# Designing a minibinder for the rRNA small subunit methyltransferase F RNA-binding PUA-like domain-containing protein of a Nitrososphaeria archaeon

Target sequence: MRILDHSSRKILEKLLYDQHGVRDAFREFVLVMGGDGKIRATTLETVEVAGKIRKVLQIGLYVAKYRKSKNEVFLSIDGSQLLNDQLTKNVVELSEEECREWMRGAPVKLSTDSYGKYVVGKIEKIYLGSARVSRDGKAYPQVAAWRRIPEE

Starting binder: HHHHHHHDDDDIEELLKNPKSIKAALFLLFIAAEDNPKDIKSFAKLLSFLEKLAKKMNSKDKKFVDIAISILRRQLRFARLRQRLARR

A model of the two together, with the target as the first chain:
Amino acid sequence: MRILDHSSRKILEKLLYDQHGVRDAFREFVLVMGGDGKIRATTLETVEVAGKIRKVLQIGLYVAKYRKSKNEVFLSIDGSQLLNDQLTKNVVELSEEECREWMRGAPVKLSTDSYGKYVVGKIEKIYLGSARVSRDGKAYPQVAAWRRIPEE
Amino acid sequence: HHHHHHHDDDDIEELLKNPKSIKAALFLLFIAAEDNPKDIKSFAKLLSFLEKLAKKMNSKDKKFVDIAISILRRQLRFARLRQRLARR
Repeated sequence: MRILDHSSRKILEKLLYDQHGVRDAFREFVLVMGGDGKIRATTLETVEVAGKIRKVLQIGLYVAKYRKSKNEVFLSIDGSQLLNDQLTKNVVELSEEECREWMRGAPVKLSTDSYGKYVVGKIEKIYLGSARVSRDGKAYPQVAAWRRIPEE
Repeated sequence: HHHHHHHDDDDIEELLKNPKSIKAALFLLFIAAEDNPKDIKSFAKLLSFLEKLAKKMNSKDKKFVDIAISILRRQLRFARLRQRLARR
């Protein structure tokens, strides 16, 4: 796990600008990345304290996942919530039933083909992280397993 | 012997009473909010306590606390939505 250097940070910022119109994404934070491509937003103060506490499992808020092989970025639920109304494009307004499907990790059929390959779901003023858009016209949500609601 | 009925959020609240621990406690709140959506009432109590603490700080150092409060408010709104969706 390492603090993102300047060049890596600029790659992330460009991807989020291109995908969602966000300028200087997460600029108030220090970003750290693990070997799994998960990016966490934190502060230098938090990193210093975490280095002194033996049983620290996490050192920041999970905000994005970077896939190096495809040069792709997905926003987590918390990452999209933190960006909030800075997300100006590729945002899908969801009905309550669509939101339920999204939160189960199930695909959601999009009403238009005008979206790019990556979208962020939104209901009311709550952002729900990224989905990948497939050629079948469906968004495939990238909701982490522990955040999902059960099928019931 | 004595029995403690401490929970993780009780431990965090006790840390927040020590000014030298505030930054560490806020770090633990980020972790707790991410990994523990089950107890919305406990998170709402911690958020209320943190809001009261931030009002008393009235200093430049409260910027970190205000950012944490903003994040936790959004996480609480998400937790309530998630609970609503699971009920129907």

All structures and binding effects here are computational predictions, not laboratory measurements.

## A24Y/E34Q/L85N

Q: How does A24Y/E34Q/L85N compare with the starting design in predicted affinity?

A: It falls far short, with no reliable pose. In the starting binder, Leu85 on helix 4 nestles against target Cys99, Arg100 and Met103, a patch that polar asparagine probably suits poorly. On helix 2, Gln34 lacks the charge for a salt bridge to target Arg40, and Tyr24 adds bulk where alanine has no lasting contact. Any of these could contribute.

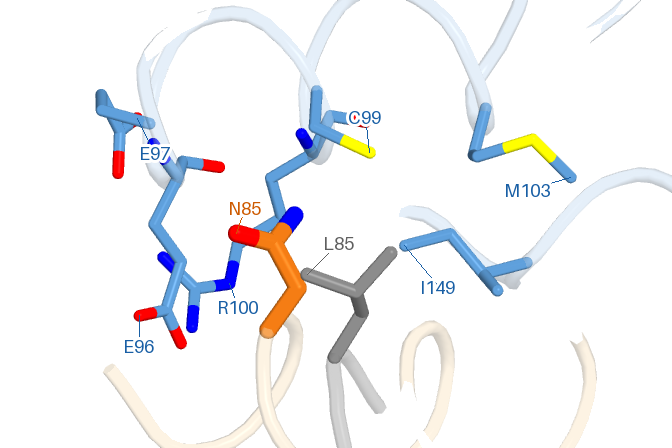
L85N overlaid on the earlier pose near target Cys99, Arg100 and Met103, with the old side chain gray, the new one orange and target residues blue. Dashes in these pictures mark polar contacts in a single prediction; the text goes by what most predictions agree on, which may be fewer bonds.

## K23N/F27Y/D35I

Q: Predicted gain, loss or no change from K23N/F27Y/D35I?

A: Loss. Binder Phe27, on helix 2, rests against target Thr46, Val56, Gln58 and Ile59, but tyrosine finds no steady partner, perhaps because its hydroxyl is hard to bury. The pose shifts, and the salt bridges to target Glu45 and Arg40 disappear. Ile35, in a binder loop, only grazes target Trp146.

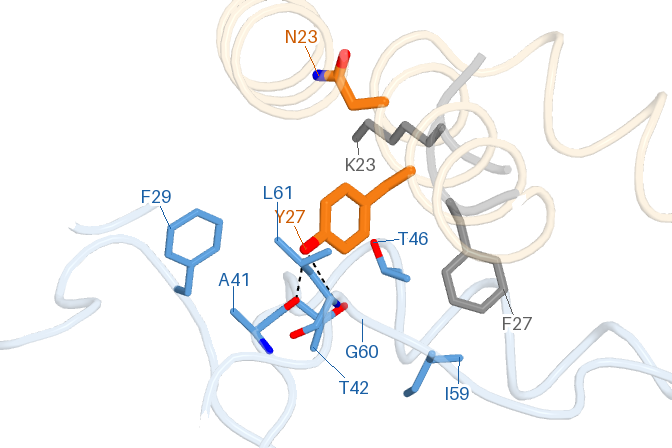
F27Y and K23N, with target Thr46, Ile59 and Gly60.

## A24E/F27L/F78T

Q: Where does A24E/F27L/F78T stand in predicted binding?

A: Behind the best design so far. Binder Phe78, on helix 4, fills a largely hydrophobic pocket of target Ile77, Met103, Ile126, Leu128 and Arg147. Small, polar threonine trades all that for a hydrogen bond to target Gln81, probably a poor exchange. Binder Leu27 settles against target Glu45, Thr46 and Val49, while Glu24 finds no partner.

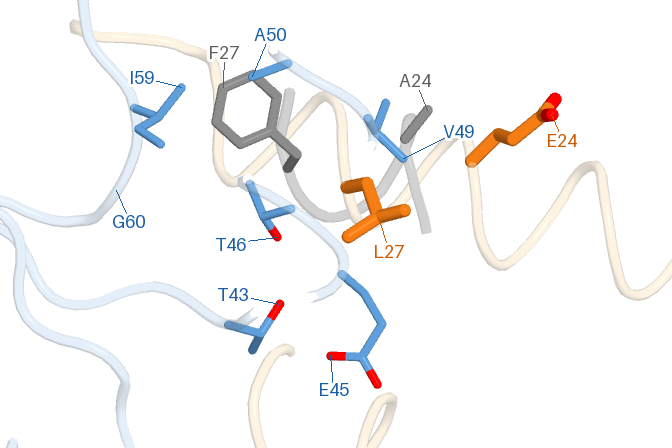
F27L and A24E, with target Glu45, Thr46 and Val49.

## R74L/R84M/R88Y

Q: How does the predicted affinity of R74L/R84M/R88Y compare with the best design so far?

A: It falls well short, and no dependable pose emerges. Binder Arg74 normally hydrogen-bonds to target Gln81, and Arg84 pairs with target Glu96 and Glu124. Leucine and methionine side chains can do neither, which may explain the drop. The binder's terminal Arg88 has little contact to lose.

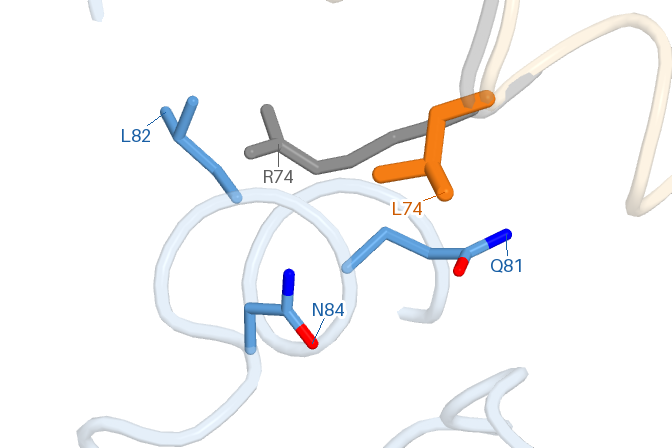
R74L overlaid on the earlier pose, with target Gln81, Leu82 and Asn84.

## I31M/I67V/R82N

Q: Gain, loss or no change in modelled binding from I31M/I67V/R82N?

A: Loss. Binder Met31 and Val67 keep their predecessors' contacts with target Gln58 and Phe29, so suspicion falls on position 82 in helix 4. Arginine there hydrogen-bonds to the backbone of target Arg147 and Arg148. The shorter asparagine only brushes that region.

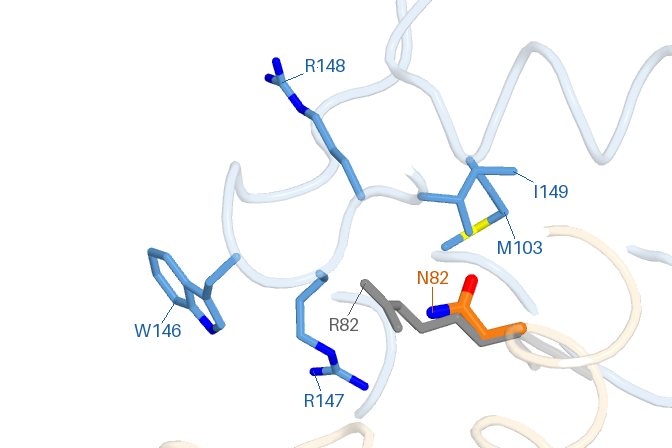
R82N, with target Arg147, Arg148 and Ile149.

## K23S/E34I/Q75E

Q: Where is K23S/E34I/Q75E expected to stand against the best design so far?

A: About level, and it is not kept. The salt bridges to target Glu45 and Arg40 go, but binder Ile34 meets target Leu61, and a shifted pose brings binder Leu15 and Ala24 into contact. Binder Glu75 pairs with target Arg147 while sitting near the like-charged Asp78, glutamine's former hydrogen-bond partner. These effects may cancel.

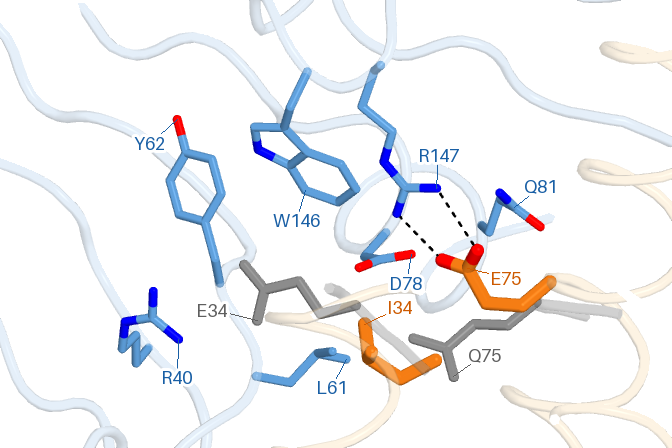
E34I and Q75E, with target Arg40, Leu61, Asp78 and Arg147.

## F64S/R74N/F78W

Q: How does F64S/R74N/F78W compare in computed affinity?

A: It falls short of the best design so far. Binder Trp78 still touches target Ile77, Met103 and Arg147 but loses Ile126 and Leu128, suggesting that the larger ring fits less well. Also on helix 4, Asn74 keeps only some of arginine's hydrogen bonding to target Gln81, and Ser64 gives up phenylalanine's contact with target Thr43.

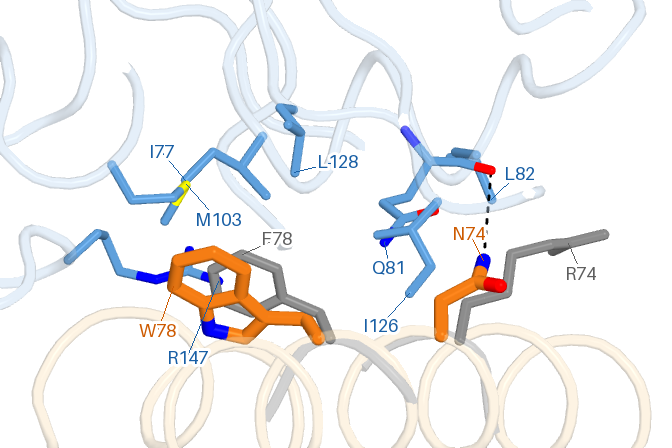
F78W and R74N, with target Ile77, Gln81, Met103, Ile126 and Leu128.

## K23Y/F64L/R82D

Q: Is K23Y/F64L/R82D a predicted gain, loss or no change?

A: A large loss, leaving the pose uncertain. Binder Asp82 puts a short, negative side chain where arginine donates hydrogen bonds to the target backbone, a plausible mismatch. Binder Tyr23 also cannot form lysine's salt bridge to target Glu45, and Leu64 removes the ring beside target Thr43.

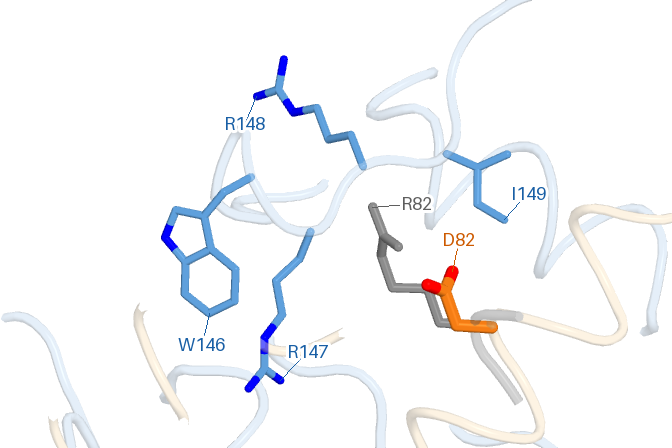
R82D, with target Arg147, Arg148 and Ile149.

## K23R/E34R/L85K

Q: Where do the predictions place K23R/E34R/L85K?

A: Far behind the best design so far, without a trustworthy pose. K23R preserves the charge, but binder Arg34 and Lys85 would put positive charges beside target Arg40 and Arg100. Repulsion and the loss of leucine's hydrophobic packing are both plausible causes.

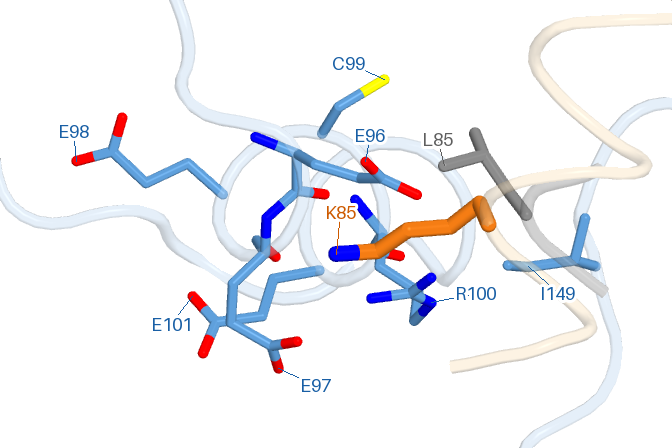
L85K overlaid on the earlier pose, with target Cys99, Arg100 and Ile149.

## S21Y/K23S/D35E

Q: How does S21Y/K23S/D35E compare with the best design so far in predicted affinity?

A: It outperforms it by a wide margin, and all three mutations carry forward. In the loop before binder helix 2, Tyr21 lays its ring against target Glu45 and Val49, where serine has no lasting contact. The pose shifts, bringing binder Leu15 and Ala24 onto target Val49 as well.

Binder Ser23 gives up the salt bridge to target Glu45, and Glu35 has no steady partner. Since the earlier K23S mutant shifts similarly without a gain, the tyrosine is the likeliest contributor, though it is never tested alone.

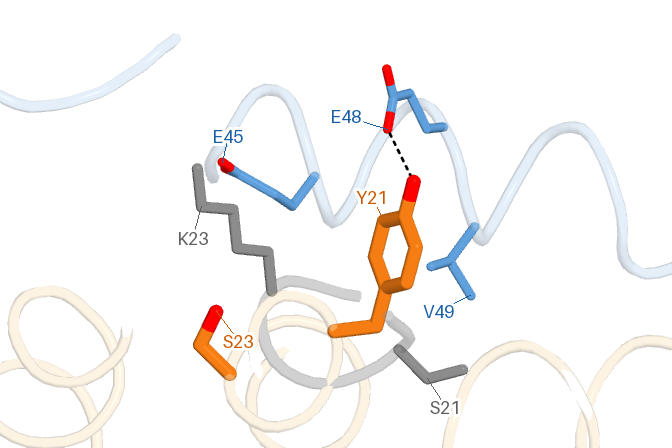
S21Y and K23S, with the old binder overlaid on the new pose near target Glu45 and Val49.

## L28I/R74N/R77Q

Q: Gain, loss or no change in expected binding from L28I/R74N/R77Q?

A: Loss against the new best design. Binder Asn74 still touches target Gln81 but lacks arginine's hydrogen bond to its backbone, a possible cause. On helix 2, Ile28 keeps target Thr46 and Val49 and swaps Ile59 for Val56. On helix 4, Gln77 sits more snugly against target Ile126 than arginine does.

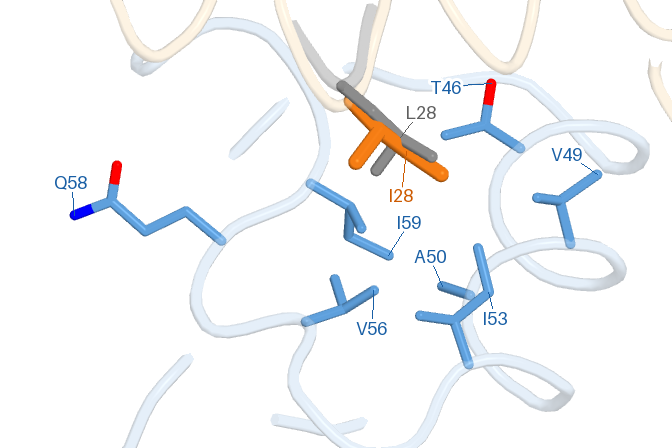
L28I, with target Thr46, Val49, Val56 and Ile59.

## F64M/R74Y/R88Q

Q: Where does F64M/R74Y/R88Q stand in modelled binding?

A: Behind the best design so far. Binder Tyr74 also misses the hydrogen bond to target Gln81, and binder Leu28 loses target Thr46, Val49 and Ile59. Binder Met64 adds a contact with target Phe29, apparently too little to compensate, while position 88 remains marginal.

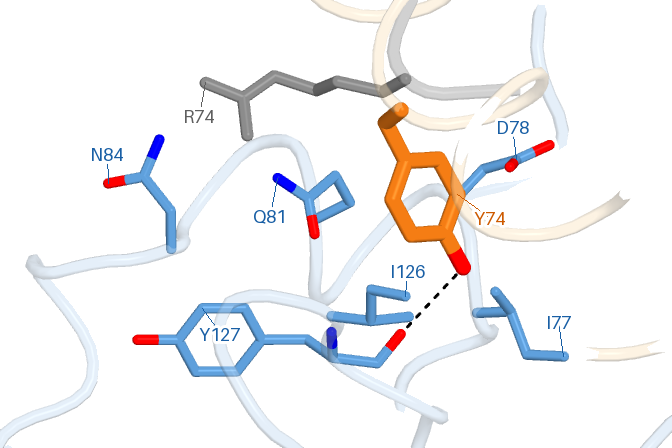
R74Y, with target Asp78, Gln81 and Asn84.

## A24H/A32S/A86V

Q: How does A24H/A32S/A86V compare in predicted affinity?

A: It falls short of the best design so far. On binder helix 2, Ala24 fits against target Glu45, Thr46 and Val49, whereas histidine keeps only Val49 and reaches Ile53. Binder Ser32 loses alanine's contacts with target Gln58 and Gly60. Small, nonpolar residues may suit this close approach, outweighing binder Val86's firmer contact with target Ile149.

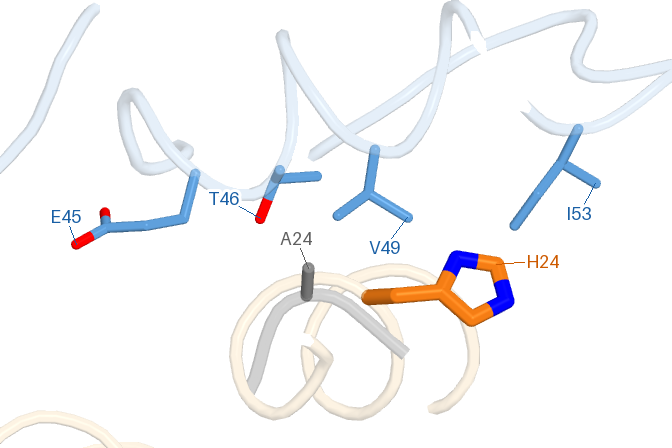
A24H, with target Glu45, Thr46, Val49 and Ile53.

## L28H/R82M/A86Y

Q: Predicted gain, loss or no change from L28H/R82M/A86Y?

A: A large loss. Binder His28 only skims target Val56, abandoning leucine's mostly hydrophobic contacts. Binder Met82 touches target Met103 but cannot replace arginine's hydrogen bonds. Two likely anchors go at once, and binder Tyr86 resting on target Ile149 does not rescue the mutant.

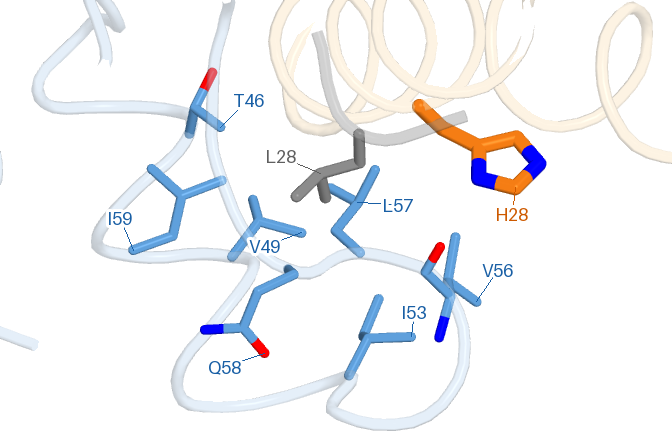
L28H, with target Thr46, Val49, Val56 and Ile59.

## L28I/I31P/R77Q

Q: Where is L28I/I31P/R77Q predicted to stand against the best design so far?

A: Ahead, and all three mutations are kept. On binder helix 2, Pro31 meets target Arg40, Gln58, Ile59 and Gly60, where isoleucine touches Leu61. Binder Phe27 gains a backbone-to-backbone hydrogen bond with target Gly60. Binder Ile28 contacts target Ala50 and Val56, and Gln77 remains peripheral.

L28I and R77Q also appear in a weaker mutant with R74N, so the difference lies in adding proline, keeping Arg74, or both. Proline often disrupts helices, but here it may let the binder sit closer to the target strand.

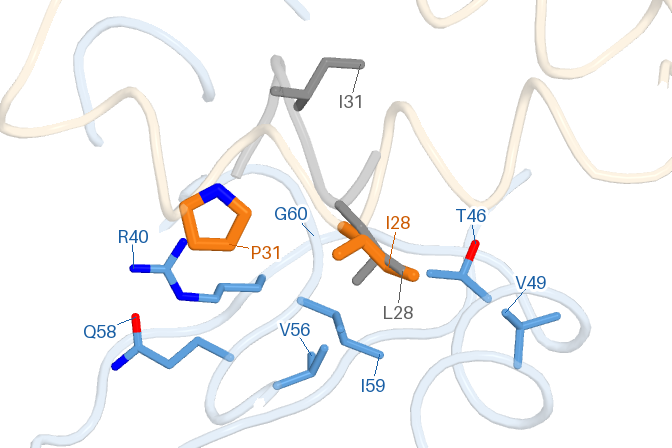
L28I and I31P, with target Arg40, Val56, Gln58, Ile59 and Gly60.

## A25V/E34I/I67K

Q: How does the computed affinity of A25V/E34I/I67K compare with the best design so far?

A: It falls far short. Binder Ile34 forfeits the salt bridge to target Arg40 and the contact with Trp146, and the new hydrogen bond to target Gly60 goes too. Binder Lys67 leaves target Phe29 for the backbone of Glu28, while Val25 makes no steady contact. An earlier mutant tolerates E34I, so any cost probably depends on context.

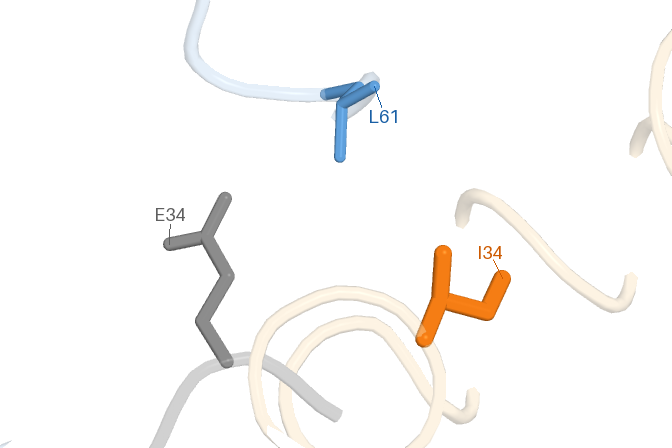
E34I, with the old binder overlaid on the new pose near target Leu61.

## F30Y/Q75V/Q77M

Q: Gain, loss or no change in predicted binding from F30Y/Q75V/Q77M?

A: Loss. Binder Val75 gives up glutamine's hydrogen bond and packing with target Asp78. On helix 2, Tyr30 forms its own hydrogen bond to that aspartate and keeps target Leu61, but loses Gly60. Binder Met77 lies against target Lys125 and Ile126. The contacts alone do not clearly explain the decline.

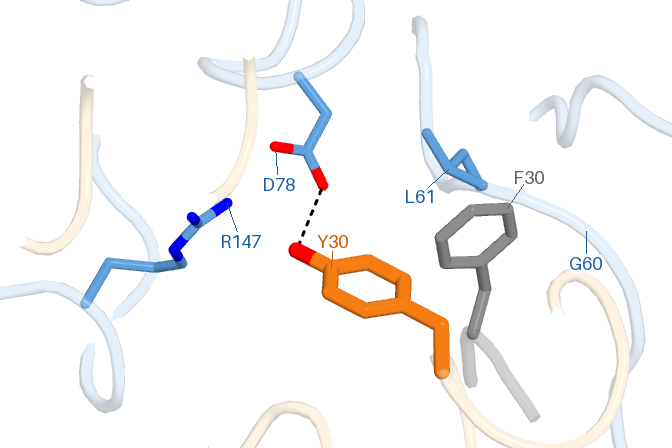
F30Y, with target Gly60, Leu61 and Asp78.

## E13I/F64S/I67K

Q: Where does E13I/F64S/I67K stand in expected binding?

A: Roughly level with the best design so far, and it is not kept. Binder Ser64 loses target Thr43, Lys67 again trades target Phe29 for the Glu28 backbone, and Ile13 on helix 1 has no steady partner. Positions 64 and 67 seem forgiving, which suggests that their earlier mutants suffer mainly from the accompanying mutations.

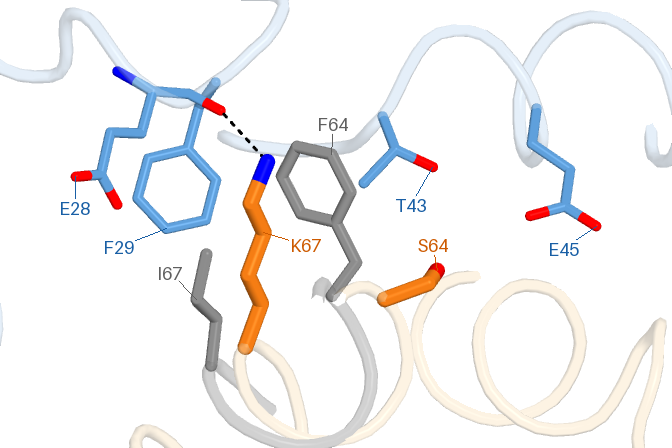
I67K and F64S, with target Glu28, Phe29, Thr43 and Glu45.

## The resulting design

The best design overall carries S21Y/K23S/L28I/I31P/D35E/R77Q. It is predicted to bind far better than the starting design, with a confidently modelled interface.

Final binder: HHHHHHHDDDDIEELLKNPKYISAALFILFPAAEENPKDIKSFAKLLSFLEKLAKKMNSKDKKFVDIAISILRRQLQFARLRQRLARR

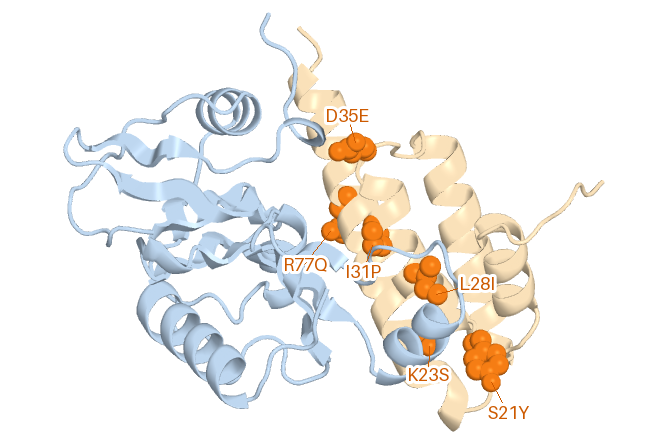
The final complex, with the target pale blue, the binder pale orange and the mutated side chains as orange spheres.

## What this target wants from a binder

Because the mutations come in groups, each preference is an inference. Along binder helix 4, the predictions favor Phe78 in the pocket around target Ile77, Met103 and Leu128, with Leu81 against target Ile123 and Ile126, and Leu85 against target Cys99, Arg100 and Met103. Long, charged side chains complete this face: binder Arg74 at target Gln81, Arg82 at the backbone of target Arg147 and Arg148, and Arg84 between target Glu96 and Glu124.

Around binder helix 2, they favor close, nonpolar packing. Tyr21 and a small Ala24 cover target Val49, an aliphatic residue at 28 sits near target Val56, and Phe27, Phe30 and Pro31 line the target strand around Gly60. Binder Glu34 complements target Arg40, while the salt bridge from binder position 23 appears dispensable.

The predictions disfavor replacing binder Phe27, Arg74 or Arg82, shrinking or enlarging Phe78, putting polar residues at 28 or 85, adding bulk at 24, and placing positive charge opposite target Arg40.